# Side-chain changes in an antibody Fv against ZapC

The target is ZapC, a cell division protein from Idiomarina loihiensis. Its site combines a helical face, a short stretch of strand and neighbouring loops rich in charged residues.

Target sequence: MESESHWLWLFNTESGKLSVKLSDTDVFDTPYKPSQLVNIHFNEQMMDIEDATTFQIVSETLEAYPADKMPCAPQNAALNATAWCRFGRPQMPQSWHFQKSDISEWPLERRLCELNSGFDQGLFLILDTDDEFATCLLLSEGMQLSAIKSLRQYHVIKVTLNRLLPATVDLALSAQSNWGQQLA

Starting Fv: VH: QVQLVQSGAEVKKPGASVKLSCKASGYTFTEYYINWVRQAPGKGLEWIARIKPSRGLTYYNEKFQGRATLTADKSTSTAYMQLSSLRSEDTAVYFCARDTPRYWVRGWFDYWGQGTTVTVSS VL: DIVMTQSPSSLSASVGDRVTITCQASQGISSDVAWYQQKPGKAPKALIYSASGLYSGVPDRFTGSGSGTDFTLTISSLQPEDFADYFCQQHYSYPYTFGGGTKVEIK

Computed backbone of the complex, before any changes:
Amino acid sequence: MESESHWLWLFNTESGKLSVKLSDTDVFDTPYKPSQLVNIHFNEQMMDIEDATTFQIVSETLEAYPADKMPCAPQNAALNATAWCRFGRPQMPQSWHFQKSDISEWPLERRLCELNSGFDQGLFLILDTDDEFATCLLLSEGMQLSAIKSLRQYHVIKVTLNRLLPATVDLALSAQSNWGQQLA
Amino acid sequence: QVQLVQSGAEVKKPGASVKLSCKASGYTFTEYYINWVRQAPGKGLEWIARIKPSRGLTYYNEKFQGRATLTADKSTSTAYMQLSSLRSEDTAVYFCARDTPRYWVRGWFDYWGQGTTVTVSS
Amino acid sequence: DIVMTQSPSSLSASVGDRVTITCQASQGISSDVAWYQQKPGKAPKALIYSASGLYSGVPDRFTGSGSGTDFTLTISSLQPEDFADYFCQQHYSYPYTFGGGTKVEIK
């Protein structure tokens, strides 16, 4: 049951909840508050082609990793990523929570990264980049940012590119490929 | 209703510069990327660069870095490309094309301008 | 740069024929391929994006498929208006790159 053509965006104005109706009996709730969202003036709305394609590509990207290496269900991450890409309010950067890296450019095709707060290091899905910033969705179950502040799974934060680290899961896959070459 | 209307044909000598325009209508100009793509006679397509008009953020194909300059005028909904140090190999039709700001589905072009022919000959 | 190798460079076909055009990327590009139709003296028109997504207003005789490195565009029953040039394009990473094109001519 992954046909996006039948899925609906739901917005409940009383509860302030943005959701995806997957079937008559299945509703997926996003964790986002109305203050984090834009363009939510609807009760029901069809997913458009860009939404469905975003969901499919994010799902496929995450499913290509071994399941024991992913801290999230790929379908849940893809639903939340699609919701944020469609309705997420532009964020102010919050780079001060994270330690700097040597990165000044980030390849368009590298869709995962890690951020290090000094308290924790989390795995993120990149939702957007430009020449200064990355908008990142937390895939890890939670991440301590400071002594008193945490980021919850699927929540979004914006940082300068010099906070991005290569994802450990990508480094492990690259090392496996190089190891095979050396054995020849 | 979405429309990209480009400036007229240009004939230039080697070493000159050209500035092409692309006027957008029928959508919110600042919310979409504008890409520039060229096609030499009888040849394939070559991507040059893109700009997001809202902040003027640009990204250039390395082959054109230093020669191509993209700008946008939000008040007239017009994107510009200037190409300097022209050579005979720059003879082509130059297109502007719109692409979605949605990161995961961006990089493909749903609306194209009619093209501007630039001829570089001595 | 990702090289997109498109084949054939040209083909002749009759109305009603099934036509298949292929495109191979020099590295894995997930499903990030678009297909365009271009008629002489005209700008390209989008047909397919993300390997298989049919753009609005494009007839359903056009289908795209593939992932990774190998992609195809299929026209199930060629119509007179389909005689044109066709290009694939990867939209996986910068710089965006295009296949060399396929000219579909009437037999």
């Amino acid at each position: 049951m992954e046909s996006e053509s039948h899925w609906l965006w739901l917005f409940n104005t009383e509860s302030g909840k943005l959701s995806v109706k997957l079937s008559d009996t299945d509703v997926f709730d996003t964790p986002y508050k109305p203050s984090q969202l834009v363009n939510i003036h609807f009760n029901e709305q069809m997913m458009d082609i860009e939404d469905a394609t975003t969901f499919q590509i994010v799902s496929e990207t995450l499913e290509a990793y071994p399941a024991d290496k992913m801290p999230c269900a790929p379908q849940n991450a893809a639903l939340n990523a699609t919701a944020w890409c469609r309705f997420g309010r532009p964020q102010m950067p919050q780079s001060w929570h994270f330690q700097k890296s040597d990165i000044s450019e980030w390849p368009l095709e590298r869709r995962l990264c890690e951020l290090n707060s000094g308290f924790d290091q989390g795995l993120f899905l990149i939702l957007d980049t430009d020449d200064e910033f990355a908008t990142c969705l937390l895939l890890s179950e939670g991440m301590q940012l400071s002594a008193i502040k945490s980021l919850r799974q699927y929540h979004v934060i914006k940082v300068t590119l010099n906070r991005l680290l290569p994802a450990t899961v990508d480094l492990a896959l690259s090392a496996q490929s190089n190891w095979g070459q050396q054995l020849a | 209703q979405v429309q990209l209307v480009q400036s007229g044909a240009e004939v230039k000598k080697p070493g000159a510069s050209v500035k092409l325009s692309c006027k957008a209508s029928g959508y919110t100009f600042t919310e979409y990327y504008i890409n520039w793509v060229r096609q030499a006679p009888g040849k394939g397509l070559e991507w040059i660069a893109r700009i997001k008009p809202s902040r003027g953020l640009t990204y250039y194909n390395e082959k054109f870095q230093g020669r191509a300059t993209l700008t946008a005028d939000k008040s007239t909904s017009t994107a510009y490309m200037q190409l300097s140090s022209l050579r005979s190999e720059d003879t082509a039709v130059y297109f502007c094309a719109r692409d979605t700001p949605r990161y995961w589905v961006r990089g493909w072009f749903d609306y194209w301008g009619q093209g501007t022919t630039v001829t570089v000959s001595s | 740069d990702i090289v997109m190798t498109q084949s054939p460079s040209s083909l002749s076909a009759s109305v009603g024929d099934r036509v298949t055009i292929t495109c191979q990327a020099s590295q894995g590009i997930s499903s990030d391929v678009a297909w365009y139709q271009q008629k002489p003296g005209k700008a390209p028109k989008a047909l397919i994006y993300s390997a298989s997504g049919l753009y609005s207003g494009v007839p359903d005789r056009f289908t795209g498929s593939g992932s990774g490195t190998d992609f195809t565009l299929t026209i199930s029953s060629l119509q007179p208006e389909d005689f044109a040039d066709y290009f694939c394009q990867q939209h996986y990473s910068y710089p965006y790159t295009f296949g060399g094109g396929t000219k579909v001519e009437i037999k």

All structures and effects described here come from a computational model and remain unverified predictions. Residues are numbered sequentially along each chain, without an antibody numbering scheme.

On the target, the helical face runs from I49 to T61, and the strand from L125 to T129 leads into an acidic loop of D130, D131 and E132. Another loop spans L108 to R111. Each design is made from the incumbent, the best design so far, and compared with it.

## The light chain at the helix and the L108 loop

Light-chain G53D places a carboxylate in CDR-L2, where the glycine has no consistent contact with the target. With this change, the predicted affinity of the binder falls. The model cannot place the complex reliably, so no contacts explain the loss, though extra negative charge may be unwelcome at a largely acidic site. The starting Fv remains the incumbent.

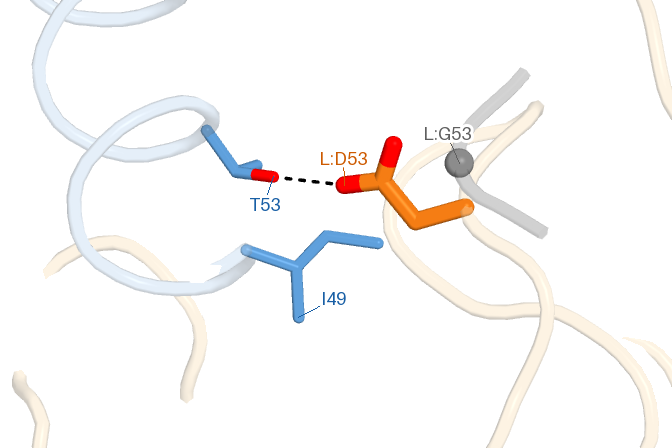
Light-chain G53D near target I49 and T53, with the old side chain in gray, the new one in orange and target residues in blue. These views use one predicted model apiece and draw its polar contacts as dashes; the text goes by what most predictions agree on, which may be fewer bonds.

Light-chain G53T gives the same unengaged glycine position a small, neutral side chain. The thing to know about this change is that it greatly strengthens the modelled interaction. The threonine rests against target I49, which light-chain Y49 no longer touches, and hydrogen-bonds to target T53. Its methyl and hydroxyl groups probably suit this mixed patch of helix without bringing aspartate's charge. This design becomes the incumbent.

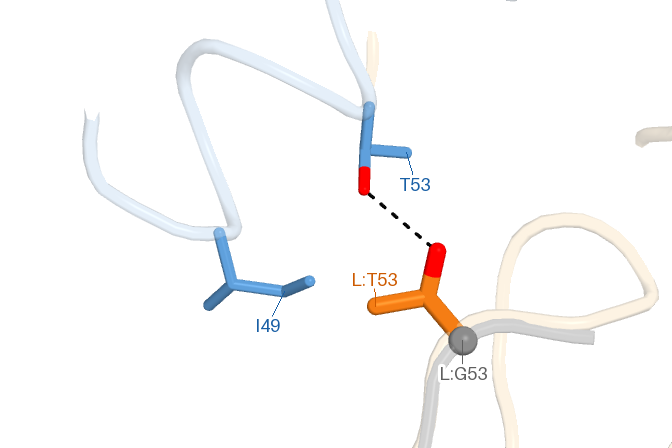
Light-chain G53T beside target I49 and T53.

Light-chain Y92I replaces a CDR-L3 tyrosine that lies against target E109. Here, predicted binding suffers badly. No trustworthy arrangement of the complex emerges, so the cause is uncertain. A wholly nonpolar side chain, branched close to the backbone, may fit poorly beside the glutamate or distort its own loop. The tyrosine stays.

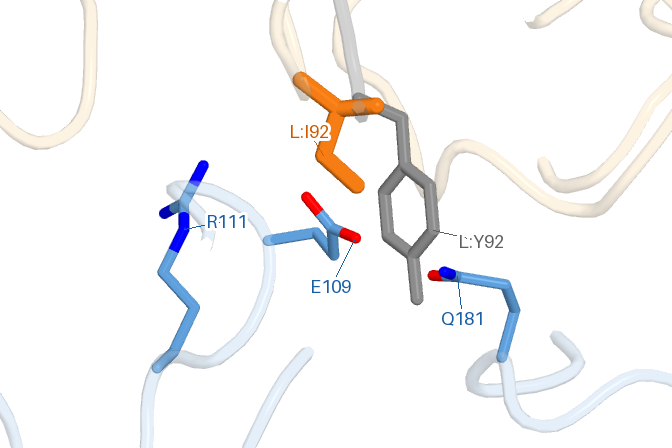
Light-chain Y92I with target E109, R111 and Q181.

Light-chain T53H puts an imidazole in place of the threonine that meets target I49 and T53. As a result, computed affinity is neither clearly gained nor lost. The histidine leaves I49, sits against target T53 and hydrogen-bonds to both it and Q56. Among other shifts, light-chain S31 loses its hydrogen bond to target E60, and light-chain D32 its salt bridge to target R111. Gains and losses plausibly cancel, and the incumbent keeps threonine.

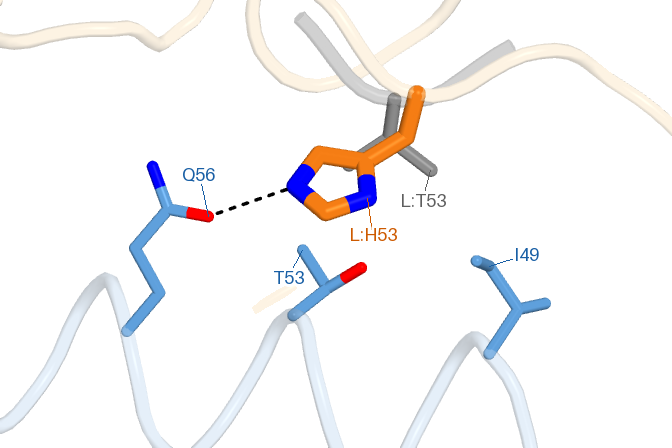
Light-chain T53H alongside target I49, T53 and Q56.

Light-chain Y92N exchanges the ring lying against target E109 for a small amide. The predicted change in binding is an increase. The asparagine only grazes target L108 and E109, while heavy-chain R55 picks up contact with target F133. These contacts do not readily explain the gain. Since asparagine ranks above tyrosine and isoleucine far below it, the position may prefer a polar group with no branch next to the backbone. The change is carried forward.

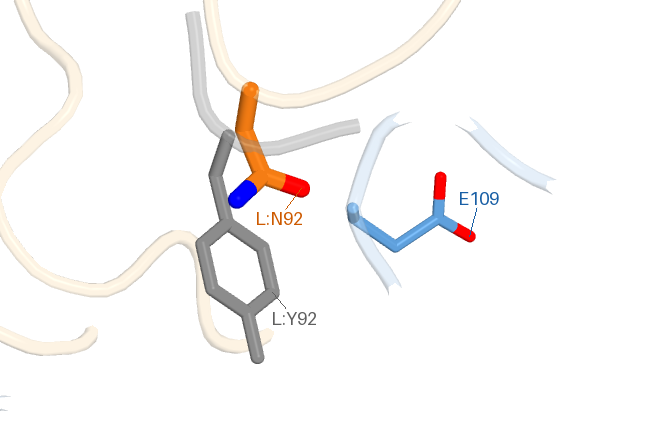
Light-chain Y92N next to target E109.

Light-chain D32H removes the CDR-L1 aspartate that forms a salt bridge with target R111. With histidine here, the expected affinity for the target rises sharply. The histidine hydrogen-bonds to R111, and heavy-chain Y103 now does so too, while heavy-chain W104 loses contact with target T54. One reading is that a mostly neutral ring holds the arginine at a lower cost in shed water, and removes a negative charge facing an acidic surface. A salt bridge need not be the best use of a position. This design takes over as the incumbent.

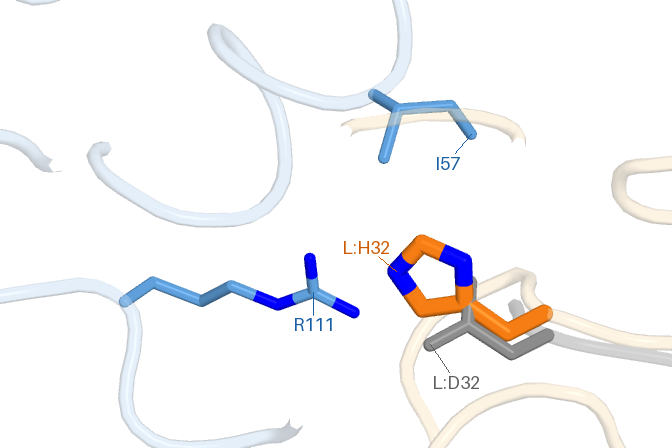
Light-chain D32H with target I57 and R111.

## CDR-H3 and CDR-L2 along the helical face

Heavy-chain W104K replaces a tryptophan nestled among target I57, V58, T61, R111, L125 and L127 and hydrogen-bonded to the backbone of I126. This change severely weakens the predicted interaction. The model finds no dependable binding geometry from which to read new contacts. The indole likely fills a largely hydrophobic pocket between helix and strand, whereas lysine would leave space empty and bring a positive charge close to target R111. Tryptophan is retained.

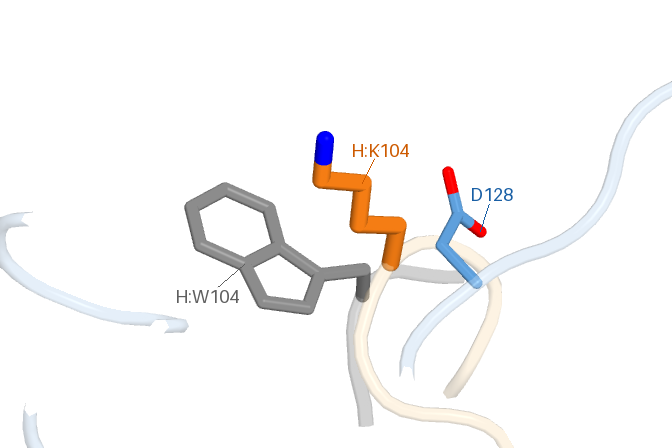
Heavy-chain W104K with target D128, the old binder laid onto the new pose.

Heavy-chain T100K lengthens and charges a CDR-H3 residue that only brushes target E50. In this case, modelled binding is essentially unaffected. The lysine forms a salt bridge with E50, and heavy-chain R102 gains contact with target T54 and C85, while heavy-chain L57 parts from target D131. Because R102 already pairs with E50, another cation may have little to add. The incumbent stands.

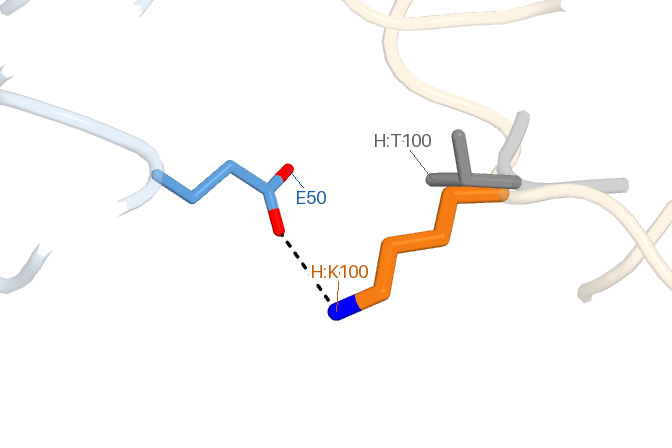
Heavy-chain T100K beside target E50.

Heavy-chain V105T swaps a methyl for a hydroxyl on a valine that leans on target T53. As a result of the swap, predicted affinity shows no real gain or loss. The threonine keeps that contact and also touches and hydrogen-bonds to target E50. However, heavy-chain R102 trades its salt bridge with E50 for hydrogen bonds to the helix, and light-chain H32 loses its bond to target R111. The polar contacts seem to be rearranged without net benefit, and the change is not kept.

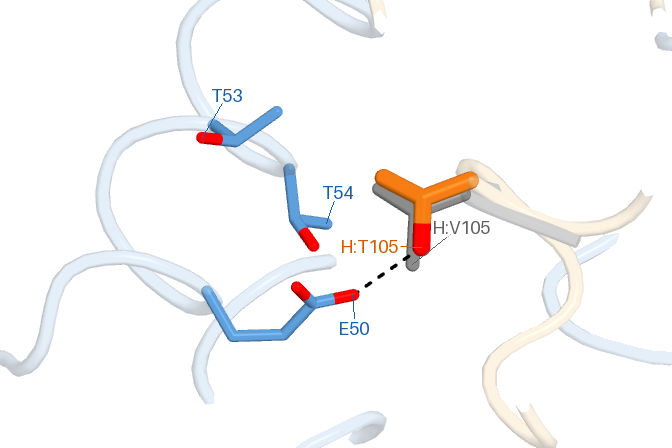
Heavy-chain V105T near target E50, T53 and T54.

Light-chain S50I makes the CDR-L2 serine adjoining target I57 larger and nonpolar. The computed change in binding is close to none. The isoleucine spans target T53 and I57, and light-chain H32 also reaches I57, but heavy-chain V105 loses its contact with target T53. The added bulk may simply take over helix surface that a neighbour already covers. Serine stays in the incumbent.

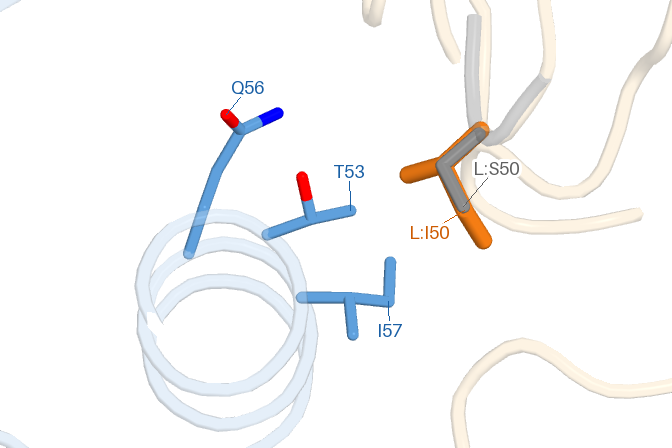
Light-chain S50I with target T53, Q56 and I57.

## The heavy chain at the acidic patches

Heavy-chain L57Y introduces a phenol ring in CDR-H2, where leucine lies across target D131 and E132. With tyrosine, predicted affinity stays about where it was. The ring covers the same residues and adds a hydrogen bond to E132, while heavy-chain R55 loses a salt bridge to target D130. The exchange probably comes out even, and the incumbent is unchanged.

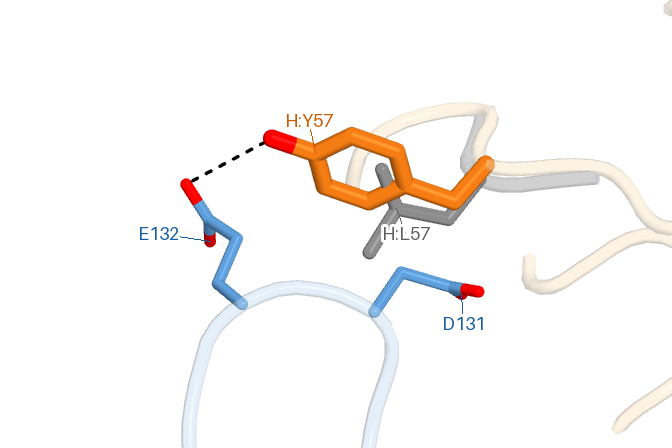
Heavy-chain L57Y alongside target D131 and E132.

Heavy-chain V105L extends the valine that touches target T53 while keeping it nonpolar. The point to note is that this slightly strengthens the modelled interaction. Leucine reaches target E50 as well as T53, with no shifts elsewhere. Threonine reaches both too, so leucine's small advantage may come from covering more surface while leaving the surrounding polar contacts intact. This design becomes the incumbent.

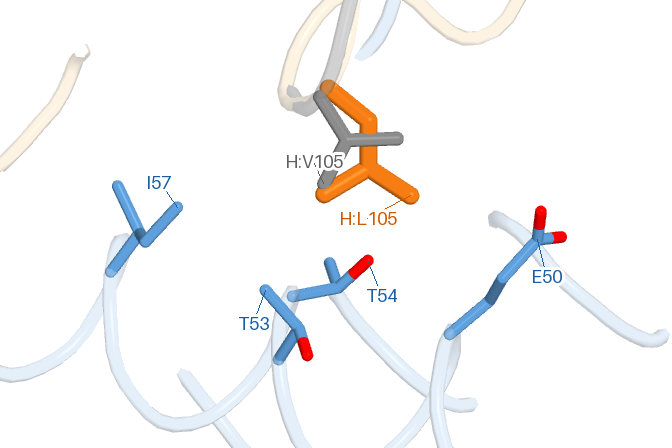
Heavy-chain V105L with target E50, T53, T54 and I57.

Heavy-chain R50Y replaces the CDR-H2 arginine that forms a salt bridge with target D131. For this design, expected binding suffers. The tyrosine makes only glancing contact with D131. Further off, heavy-chain Y103 loses its hydrogen bond to target R111, and heavy-chain W104 its contact with target L127. The acidic loop likely favors a positive partner, and new contacts with target D130 do not appear to compensate. Arginine is kept.

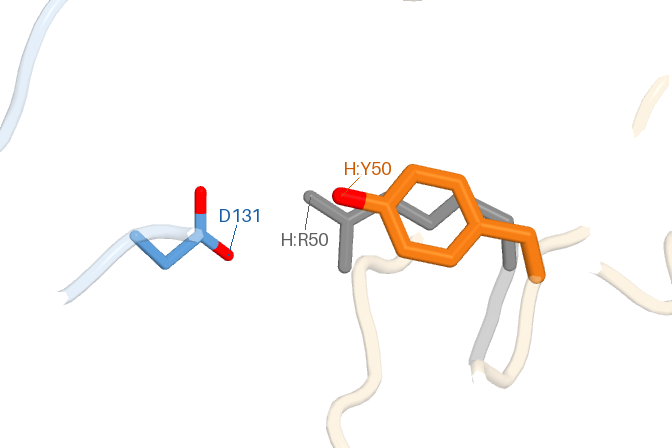
Heavy-chain R50Y next to target D131.

Heavy-chain R102Y replaces the CDR-H3 arginine that lies along target E50 and forms salt bridges with both E50 and D51. As a result, predicted affinity declines. The tyrosine still rests on E50 but cannot pair with either charge. Light-chain residues 26 to 28 gain contacts with target Q182, near the end of the target chain, apparently without making up the difference. Charge seems to matter here beyond surface contact alone, and the incumbent keeps its arginine.

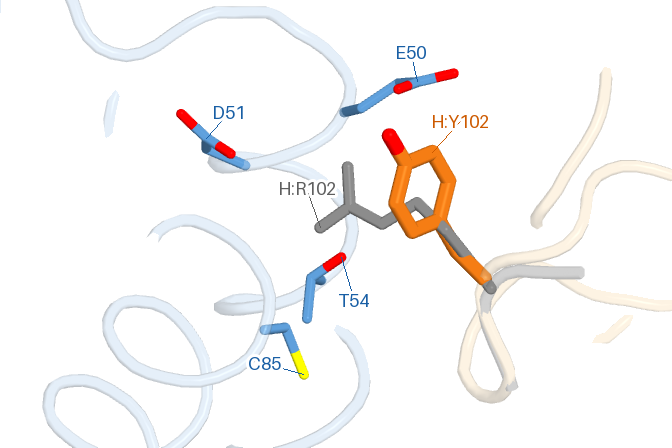
Heavy-chain R102Y with target E50, D51, T54 and C85.

## The interface as a whole

The best design of the series carries light-chain D32H/G53T/Y92N and heavy-chain V105L. It is predicted to bind far better than the starting Fv, and its interface is modelled with confidence.

Final Fv: VH: QVQLVQSGAEVKKPGASVKLSCKASGYTFTEYYINWVRQAPGKGLEWIARIKPSRGLTYYNEKFQGRATLTADKSTSTAYMQLSSLRSEDTAVYFCARDTPRYWLRGWFDYWGQGTTVTVSS VL: DIVMTQSPSSLSASVGDRVTITCQASQGISSHVAWYQQKPGKAPKALIYSASTLYSGVPDRFTGSGSGTDFTLTISSLQPEDFADYFCQQHNSYPYTFGGGTKVEIK

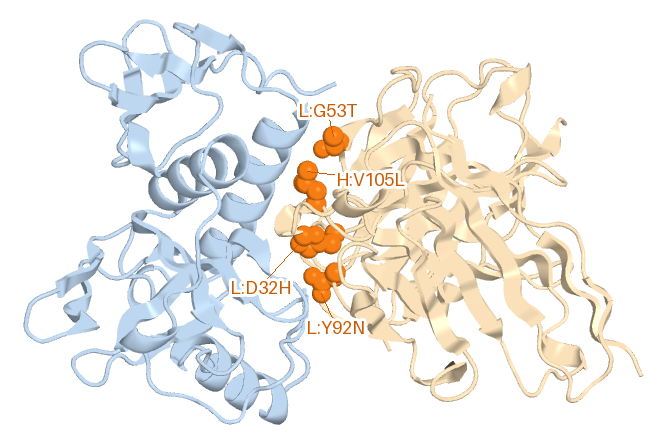
The whole final complex, with the target in pale blue, the binder in pale orange and the side chains that differ from the start as orange spheres.

The predictions favor an aromatic centre flanked by positive charge. Heavy-chain W104 fills the pocket between the target's helix and strand. Beside it, heavy-chain Y103, which is never varied, contacts the strand and the L108 loop. Arginine is preferred over tyrosine at heavy-chain 50, facing target D131, and at heavy-chain 102, facing target E50 and D51. Heavy-chain R55 and R106, also untested, pair with target E132 and D128. Leucine has a slight edge at heavy-chain 105.

On the light chain, the predictions favor neutral, polar side chains: histidine at 32 to meet target R111, threonine or histidine at 53 against the helix, and asparagine at 92 near target E109. They argue against aspartate at light-chain 53, and strongly against isoleucine at light-chain 92 and lysine at heavy-chain 104. The extra contacts offered by heavy-chain K100, T105 or Y57, or by light-chain I50, bring no clear predicted benefit, so any new contact is best weighed against what its neighbours give up.